User: What is this target, and where does the binder sit on it?

Target sequence: MTEHDRSCIMALSQLFPELSPTERRVTIQNSILGQTTQEIAKDSGVDVETIKTHFKRSREKLKCASLQELRGVIMLRILSYNLLPNKSEFGGLIRSK

Starting binder sequence: MSEQADIYARVAIWFKRNPDLAARRLLEELGEMGLEPVPEGGETPREVARIVVDVMLEILAELIENILAAGIPESERDVRELLEEAREVLNQ

The two are predicted to dock like this:
């Protein structure tokens, strides 16, 4: 795993307080960095079933029915936090509660 | 810059291919952020969220075009190819 990858994981991890540090890392590795379950297991020094368990826990905490939905929720949160507060284009469509 | 470009391209493709799921999940994320949709003309909250997804896609399309126009170093050809794929998907 490159230094760029580690920096990306660190910056994005703050958006997912629901997840444990390990869950954040493996979920971001899969969803954003495009790594397979096998690649993550090898990089982490654990078996594939351990990584699958982390994905299951991530899905439960973020209320996702599938890994595809989990990836989508990760991407959606990143986009929402980067775009919604800072863009006037949304000013008539959303408001503070 | 190039790390954000990779993220923008991947998100754009996902949103374009899964717009109803994106709108549904956006309502939940708005709640987590302390935000809510503002119906104007009888739209449901879900319908407003879908409009927000469409606006997000428009912003992403513009960002992707600007990044491609500025030029991508040859050393980052994979990122350029991903951005070109996203542009093509967004034009569907």
């Amino acid at each position: 795993m490159t230094e760029h990858d580690r920096s990306c994981i660190m910056a994005l991890s703050q958006l997912f307080p629901e997840l444990s540090p390990t869950e954040r890392r493996v979920t971001i590795q899969n969803s954003i960095l495009g790594q397979t379950t096998q690649e993550i297991a090898k990089d982490s020094g654990v078996d594939v079933e351990t990584i699958k368990t982390h994905f299951k826990r991530s899905r439960e905490k973020l209320k996702c029915a599938s890994l595809q939905e989990l990836r989508g929720v990760i991407m959606l949160r990143i986009l929402s936090y980067n775009l919604l507060p800072n863009k006037s284009e949304f000013g008539g469509l959303i408001r503070s509660k | 810059m190039s790390e954000q470009a990779d993220i923008y391209a991947r998100v754009a493709i996902w949103f374009k291919r899964n717009p109803d799921l994106a709108a549904r999940r956006l309502l939940e994320e708005l709640g987590e952020m302390g935000l809510e949709p503002v119906p104007e003309g009888g739209e449901t909250p879900r319908e407003v969220a879908r409009i927000v997804v469409d606006v997000m896609l428009e912003i992403l399309a513009e960002l992707i075009e600007n990044i491609l126009a500025a030029g991508i170093p040859e050393s980052e050809r994979d990122v350029r190819e991903l951005l070109e794929e996203a542009r093509e998907v967004l034009n569907q």

Advisor: The target is a helix-turn-helix transcriptional regulator from Enterobacterales, possibly one domain of it. The site combines a helical surface with a loop and short strand near the end of the chain, and the 92-residue minibinder lies across them. All structures and binding effects here are computed predictions, not measurements. Each variant is made from, and compared with, the working design, meaning the best one so far.

User: Does swapping Trp14 to Arg and Val55 to Trp strengthen the binder's predicted hold?

Advisor: No, predicted binding gets much weaker. In the starting design, Trp14 rests against target Gly72 and Met75, and Val55 against target Phe90. The variant has no reliable pose, so its contacts are unknown, but charge at the first spot or bulk at the second may fit poorly.

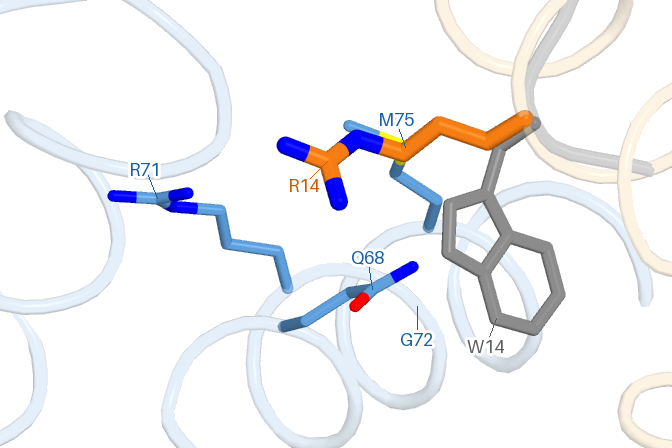
Trp14 to Arg is overlaid on the earlier pose, with the old side chain gray, the new one orange and target residues, including Gly72 and Met75, blue. The close-ups each come from a single predicted structure, whose polar contacts are dashed; the text counts only contacts that most of the models share.

User: Can you tell me whether Arg25 to Gly with Leu35 to Ile damages the interface?

Advisor: Yes, binding is expected to suffer. Arg25 forms a salt bridge with target Glu69 and hydrogen bonds to the backbone of target Leu62 and Lys63, while Leu35 touches target Leu84. The new arrangement is uncertain. Glycine cannot replace those polar links and may loosen the helix, though either swap could contribute.

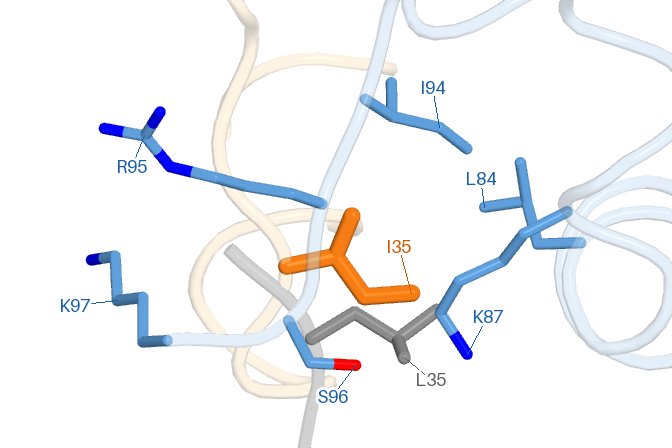
Leu35 to Ile is shown near target Leu84, Lys87 and Ile94.

User: Is the variant with Phe15 to Tyr and Val52 to Tyr predicted to be the better binder?

Advisor: No, it is predicted to be far worse. Phe15 lies against target Leu76 and Leu79, and Val52 against target Phe90 and Leu93. No dependable pose emerges. These greasy patches may resist a buried hydroxyl, and position 52 may lack room for a ring.

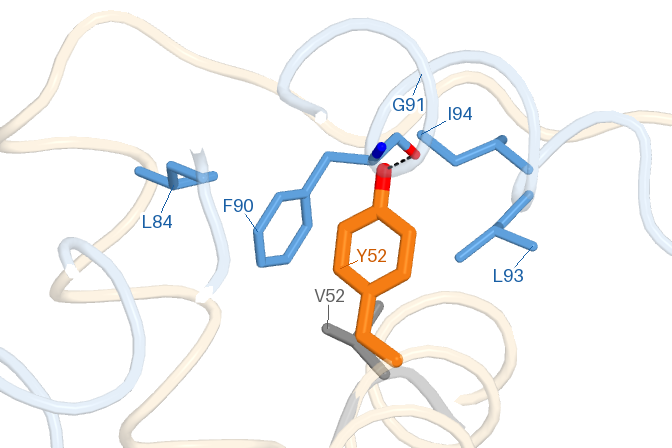
Val52 to Tyr appears beside target Phe90 and Leu93.

User: Does Glu29 to Ile strengthen the modelled binding?

Advisor: Yes, predicted binding strengthens, and this becomes the working design. Ile29, in the binder's second helix, keeps contact with target Leu76 and Arg77. The salt bridge from Glu29 to that arginine goes, but binder Glu32 forms one instead. The design probably gains a better nonpolar partner for the leucine while retaining a charge pair.

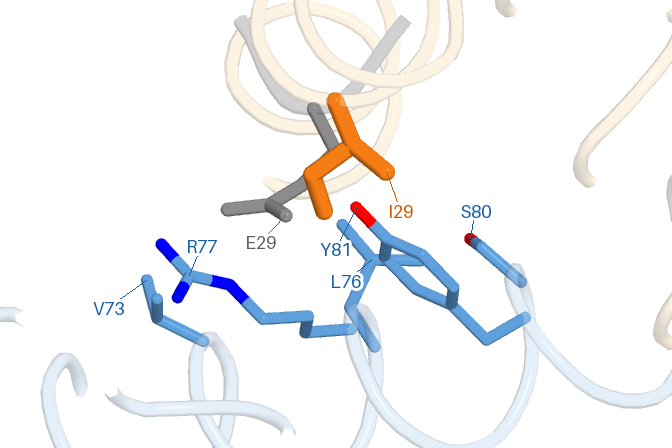
Glu29 to Ile is shown with target Leu76 and Arg77.

User: Would Leu26 to Gln with Gly34 to Glu damage the interface?

Advisor: Yes, predicted binding suffers badly. Leu26 touches target Leu76, and Gly34 makes a backbone hydrogen bond with target Lys97. The variant cannot be placed with confidence. Glutamine may be too polar for the leucine contact, and the loop may need glycine's flexibility.

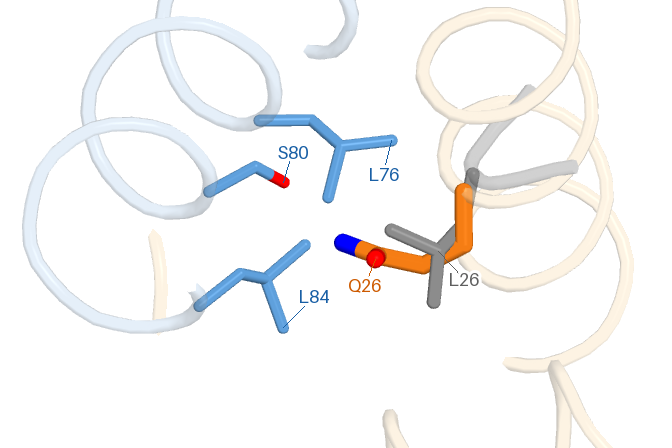
Leu26 to Gln is overlaid on the earlier pose near target Leu76, Ser80 and Leu84.

User: Is Arg25 to Tyr with Ile29 to Ala predicted to give a better binder?

Advisor: No, the prediction is far worse. Tyr25 lies against target Glu69, Gly72 and Leu76, without arginine's salt bridge and hydrogen bonds. Ala29 only grazes target Leu76 and Ser80, and contacts along the binder's first helix rearrange. Lost polar anchoring and thinner packing could both matter.

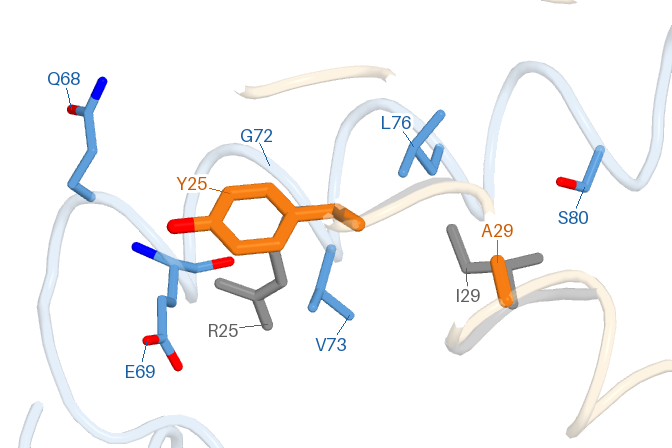
Arg25 to Tyr and Ile29 to Ala appear near target Glu69 and Leu76, with the old binder overlaid on the new pose.

User: Does Met33 to Phe with Gly34 to Lys tighten the predicted hold?

Advisor: No, computed binding gets much weaker. Met33 nestles among target Ser80, Tyr81, Leu84 and Pro85, just before the backbone bond made by binder Gly34. With no trustworthy pose, the explanation is tentative: a rigid ring may not fit where methionine bends, or lysine may strain the loop.

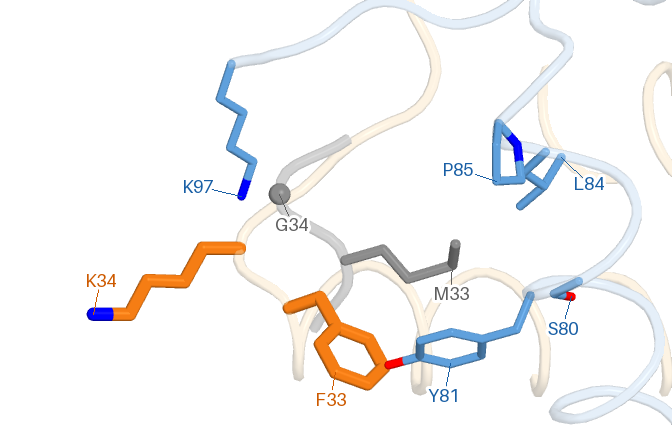
Met33 to Phe and Gly34 to Lys are overlaid on the earlier pose beside target Tyr81, Leu84 and Lys97.

User: Can you tell me whether Glu36 to Val with Ile59 to Met harms the interface?

Advisor: Yes, binding is expected to suffer greatly. Glu36, on the binder's strand, holds target Arg95 through both a backbone hydrogen bond and a salt bridge. Ile59 touches target Leu83, Glu89 and Phe90. The new contacts are unresolved. Valine cannot keep the charge pair, but methionine's share of the loss is unknown.

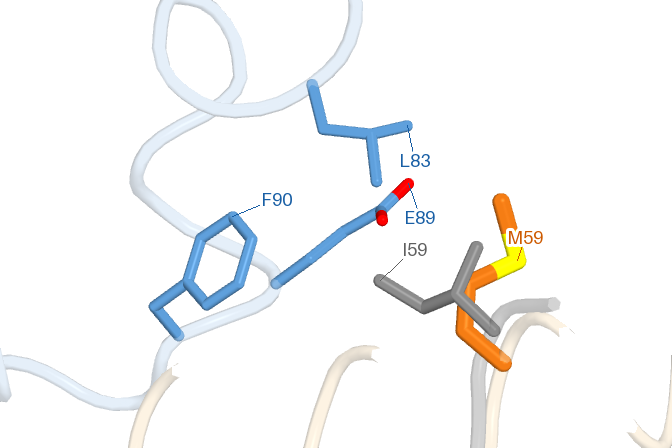
Ile59 to Met is overlaid on the earlier pose near target Leu83, Glu89 and Phe90.

User: Is the Leu26 to Val variant predicted to be the better binder?

Advisor: No, it is predicted to be worse. Val26 still touches target Leu76. Nearby, binder Ile29 and Leu30 gain contacts, while binder Met33 loses target Ser80. These changes do not clearly explain the result, though valine is shorter and generally less comfortable in a helix.

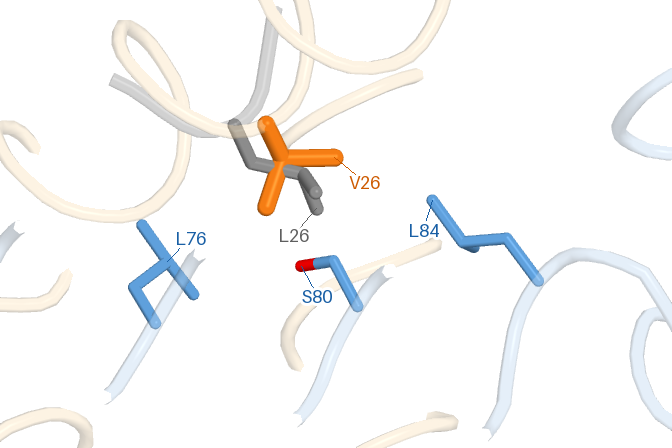
Leu26 to Val is shown with target Leu76, Ser80 and Leu84.

User: Does Glu36 to Phe with Met56 to Ala strengthen predicted binding?

Advisor: No, it gets far weaker in the prediction. Met56, in the third helix, reaches target Leu79, Ser80, Leu84 and Phe90. The variant's placement is unclear, but alanine could leave a hollow there, and phenylalanine cannot form the salt bridge to target Arg95.

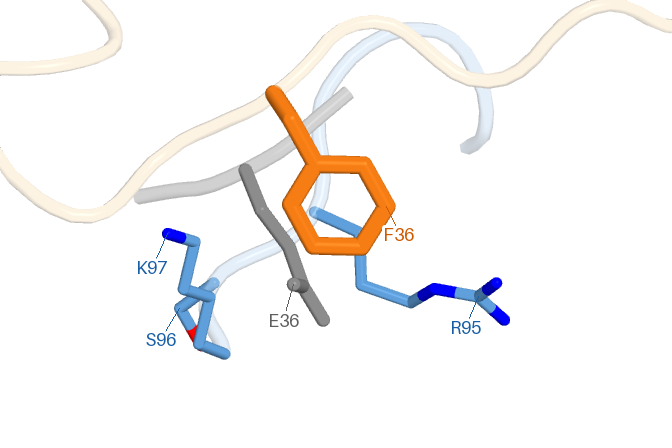
Glu36 to Phe appears beside target Arg95, Ser96 and Lys97.

User: Would Glu32 to Gln with Glu36 to Ile damage the interface?

Advisor: Yes, modelled binding suffers heavily. In the working design these glutamates pair with target Arg77 and Arg95, respectively. No convincing pose is found for the variant. Removing the negative charges that face those arginines is a plausible cause, though neither swap is tested alone.

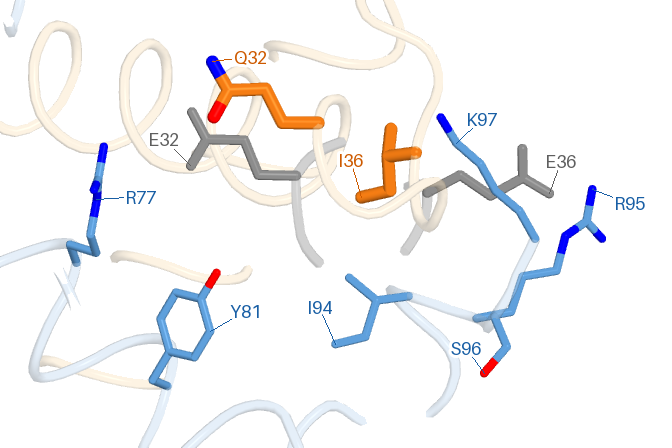
Glu32 to Gln and Glu36 to Ile are overlaid on the earlier pose near target Arg77 and Arg95.

User: Is the Trp14 to His variant predicted to bind better?

Advisor: No, it is predicted to bind worse. Trp14 covers target Gly72 in the working design, whereas His14 touches target Met75, which binder Arg10 stops contacting. Glycine leaves an open patch on a helix, and tryptophan's broad ring probably covers it better than the smaller, more polar histidine.

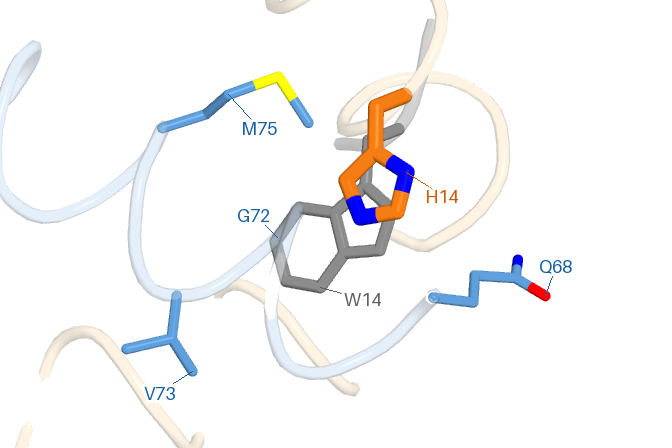
Trp14 to His is shown with target Gly72 and Met75.

User: Does Ile7 to Phe with Ile59 to Lys strengthen the predicted hold?

Advisor: Yes, predicted binding strengthens greatly, and both swaps join Ile29 in the working design. Ile7 touches target Ile32, while Phe7 also reaches target Met75, Ile78 and Leu79. Lys59 gives up target Leu83 but stays against target Glu89 and Phe90, adding a salt bridge to the glutamate. Both fuller nonpolar packing and the new charge pair may help.

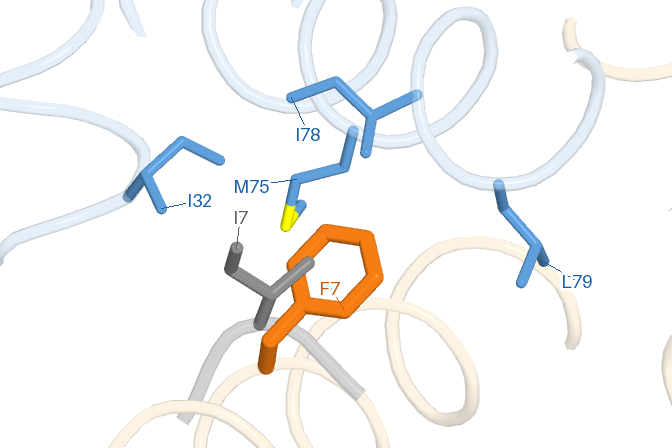
Ile7 to Phe appears among target Ile32, Met75, Ile78 and Leu79.

User: Can you tell me whether Val52 to Ala damages the interface?

Advisor: Yes, binding is expected to suffer. Val52 touches target Phe90 and Leu93, while alanine reaches only the phenylalanine. The smaller side chain probably leaves this target loop less well supported.

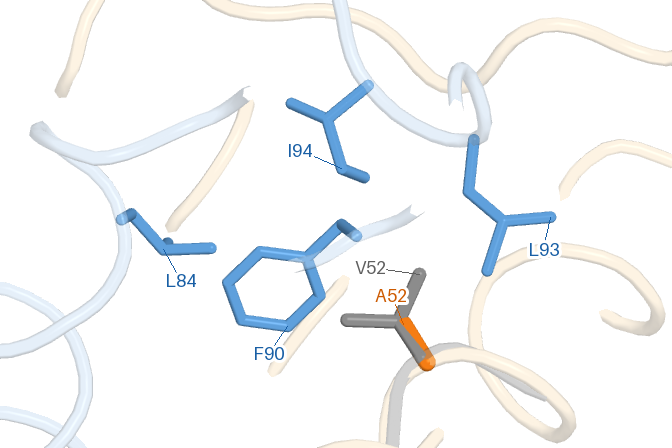
Val52 to Ala is shown beside target Phe90 and Leu93.

User: Is the variant with Glu3 to Phe and Asp6 to Lys predicted to be the better binder?

Advisor: Yes, it is predicted to be far better, and it becomes the working design. Glu3 hydrogen bonds to target His4 but sits near the like charge of target Asp5. Phe3 instead settles among target Asp5, Cys8, Ile9, Leu12, Ile28, Ile32 and Leu33. Lys6 also touches that last leucine, whereas Asp6 has no lasting contact. Filling a largely nonpolar pocket and easing repulsion may explain the gain, which belongs to the pair.

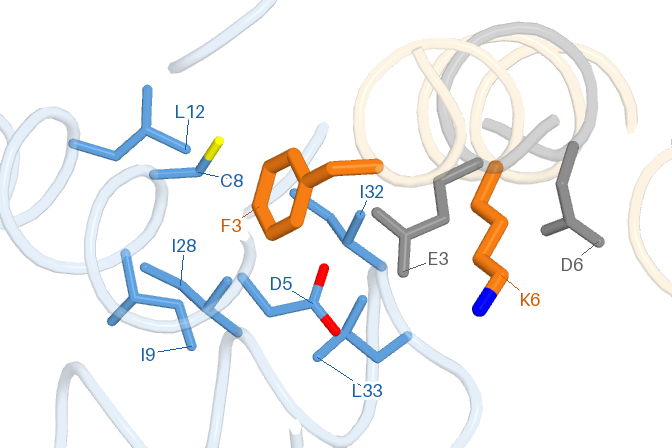
Glu3 to Phe and Asp6 to Lys appear with target Asp5, Leu12, Ile32 and Leu33.

User: Does Gly34 to Thr with Glu36 to Asp strengthen the modelled binding?

Advisor: No, predicted binding gets much weaker. The binder shifts, and neither position keeps a stable contact, so the backbone bonds to target Lys97 and Arg95 go, along with the salt bridge. Aspartate retains the charge, which suggests that side-chain reach or loop shape matters too.

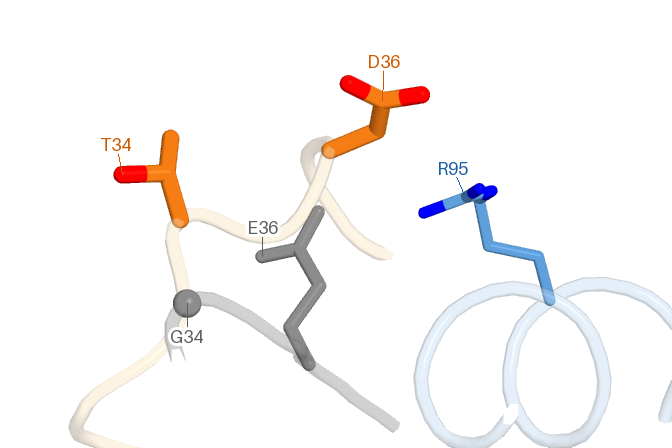
Gly34 to Thr and Glu36 to Asp appear near target Arg95, with the old binder overlaid on the new pose.

User: Would Phe7 to Ala harm the interface?

Advisor: Yes, computed binding suffers severely. Ala7 keeps target Ile32 but loses target Met75, Ile78 and Leu79. Because this is the only swap, it shows that Phe7 matters in its own right, probably by filling the space between those side chains.

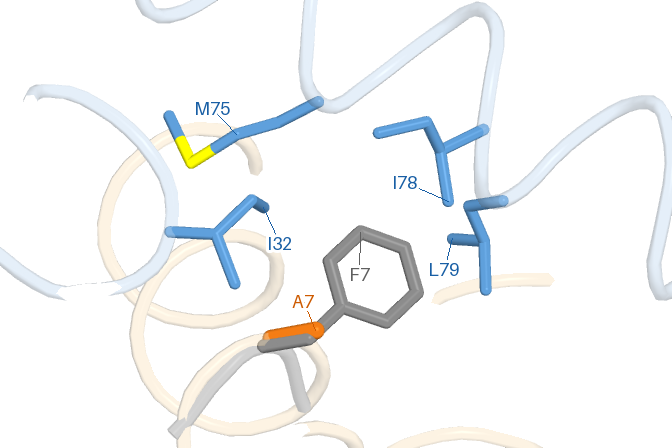
Phe7 to Ala is shown among target Ile32, Met75, Ile78 and Leu79.

User: Is Phe7 to Asn with Lys59 to Arg predicted to make a better binder?

Advisor: No, it is predicted to be far worse. Asn7 retains only target Met75, and binder Phe3 loses part of its pocket. Arg59 keeps the salt bridge to target Glu89 and trades target Phe90 for Leu83. A small polar residue at position 7 is the likelier cause, given the alanine result, but arginine may contribute.

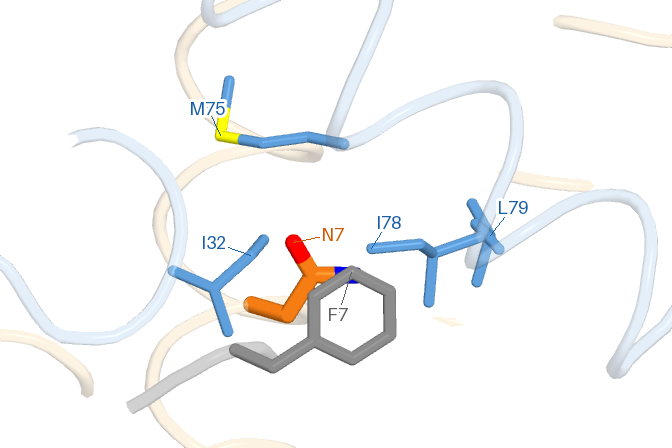
Phe7 to Asn appears with target Ile32, Met75, Ile78 and Leu79.

User: Which design comes out best overall?

Advisor: The best carries Glu3 to Phe, Asp6 to Lys, Ile7 to Phe, Glu29 to Ile and Ile59 to Lys. It is predicted to bind far better than the start, with a confidently modelled interface.

Its sequence: MSFQAKFYARVAIWFKRNPDLAARRLLEILGEMGLEPVPEGGETPREVARIVVDVMLEKLAELIENILAAGIPESERDVRELLEEAREVLNQ

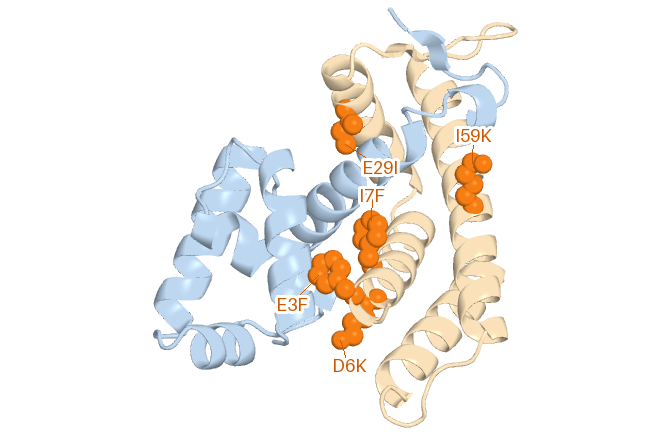
The whole final complex shows the target in pale blue and the binder in pale orange, with side chains that differ from the start as orange spheres.

User: What does this target want from a binder?

Advisor: The predictions favor large nonpolar side chains along the binder's first helix: Phe3 in the pocket around target Leu12 and Ile28, Phe7 between target Ile32 and Leu79, and Trp14 over target Gly72. In the other helices, they favor binder Leu26 and Ile29 against target Leu76, and binder Val52 against target Phe90 and Leu93. Binder Phe15, Met33 and Met56 complete this surface, although they change only in paired swaps.

Around that core, the favored design matches charges: binder Arg25 and Lys59 face target Glu69 and Glu89, while binder Glu32 and Glu36 face target Arg77 and Arg95. Binder Gly34, Glu36 and Val38 also form backbone hydrogen bonds along the target's tail. Every variant that changes position 25, 34 or 36 fares worse, though always with a second swap present.

The predictions argue against shrinking the nonpolar anchors, putting polar groups on greasy patches, removing a charge pair without a replacement, or disturbing the binder's loop and strand. Extra bulk appears useful only where the target has room for it.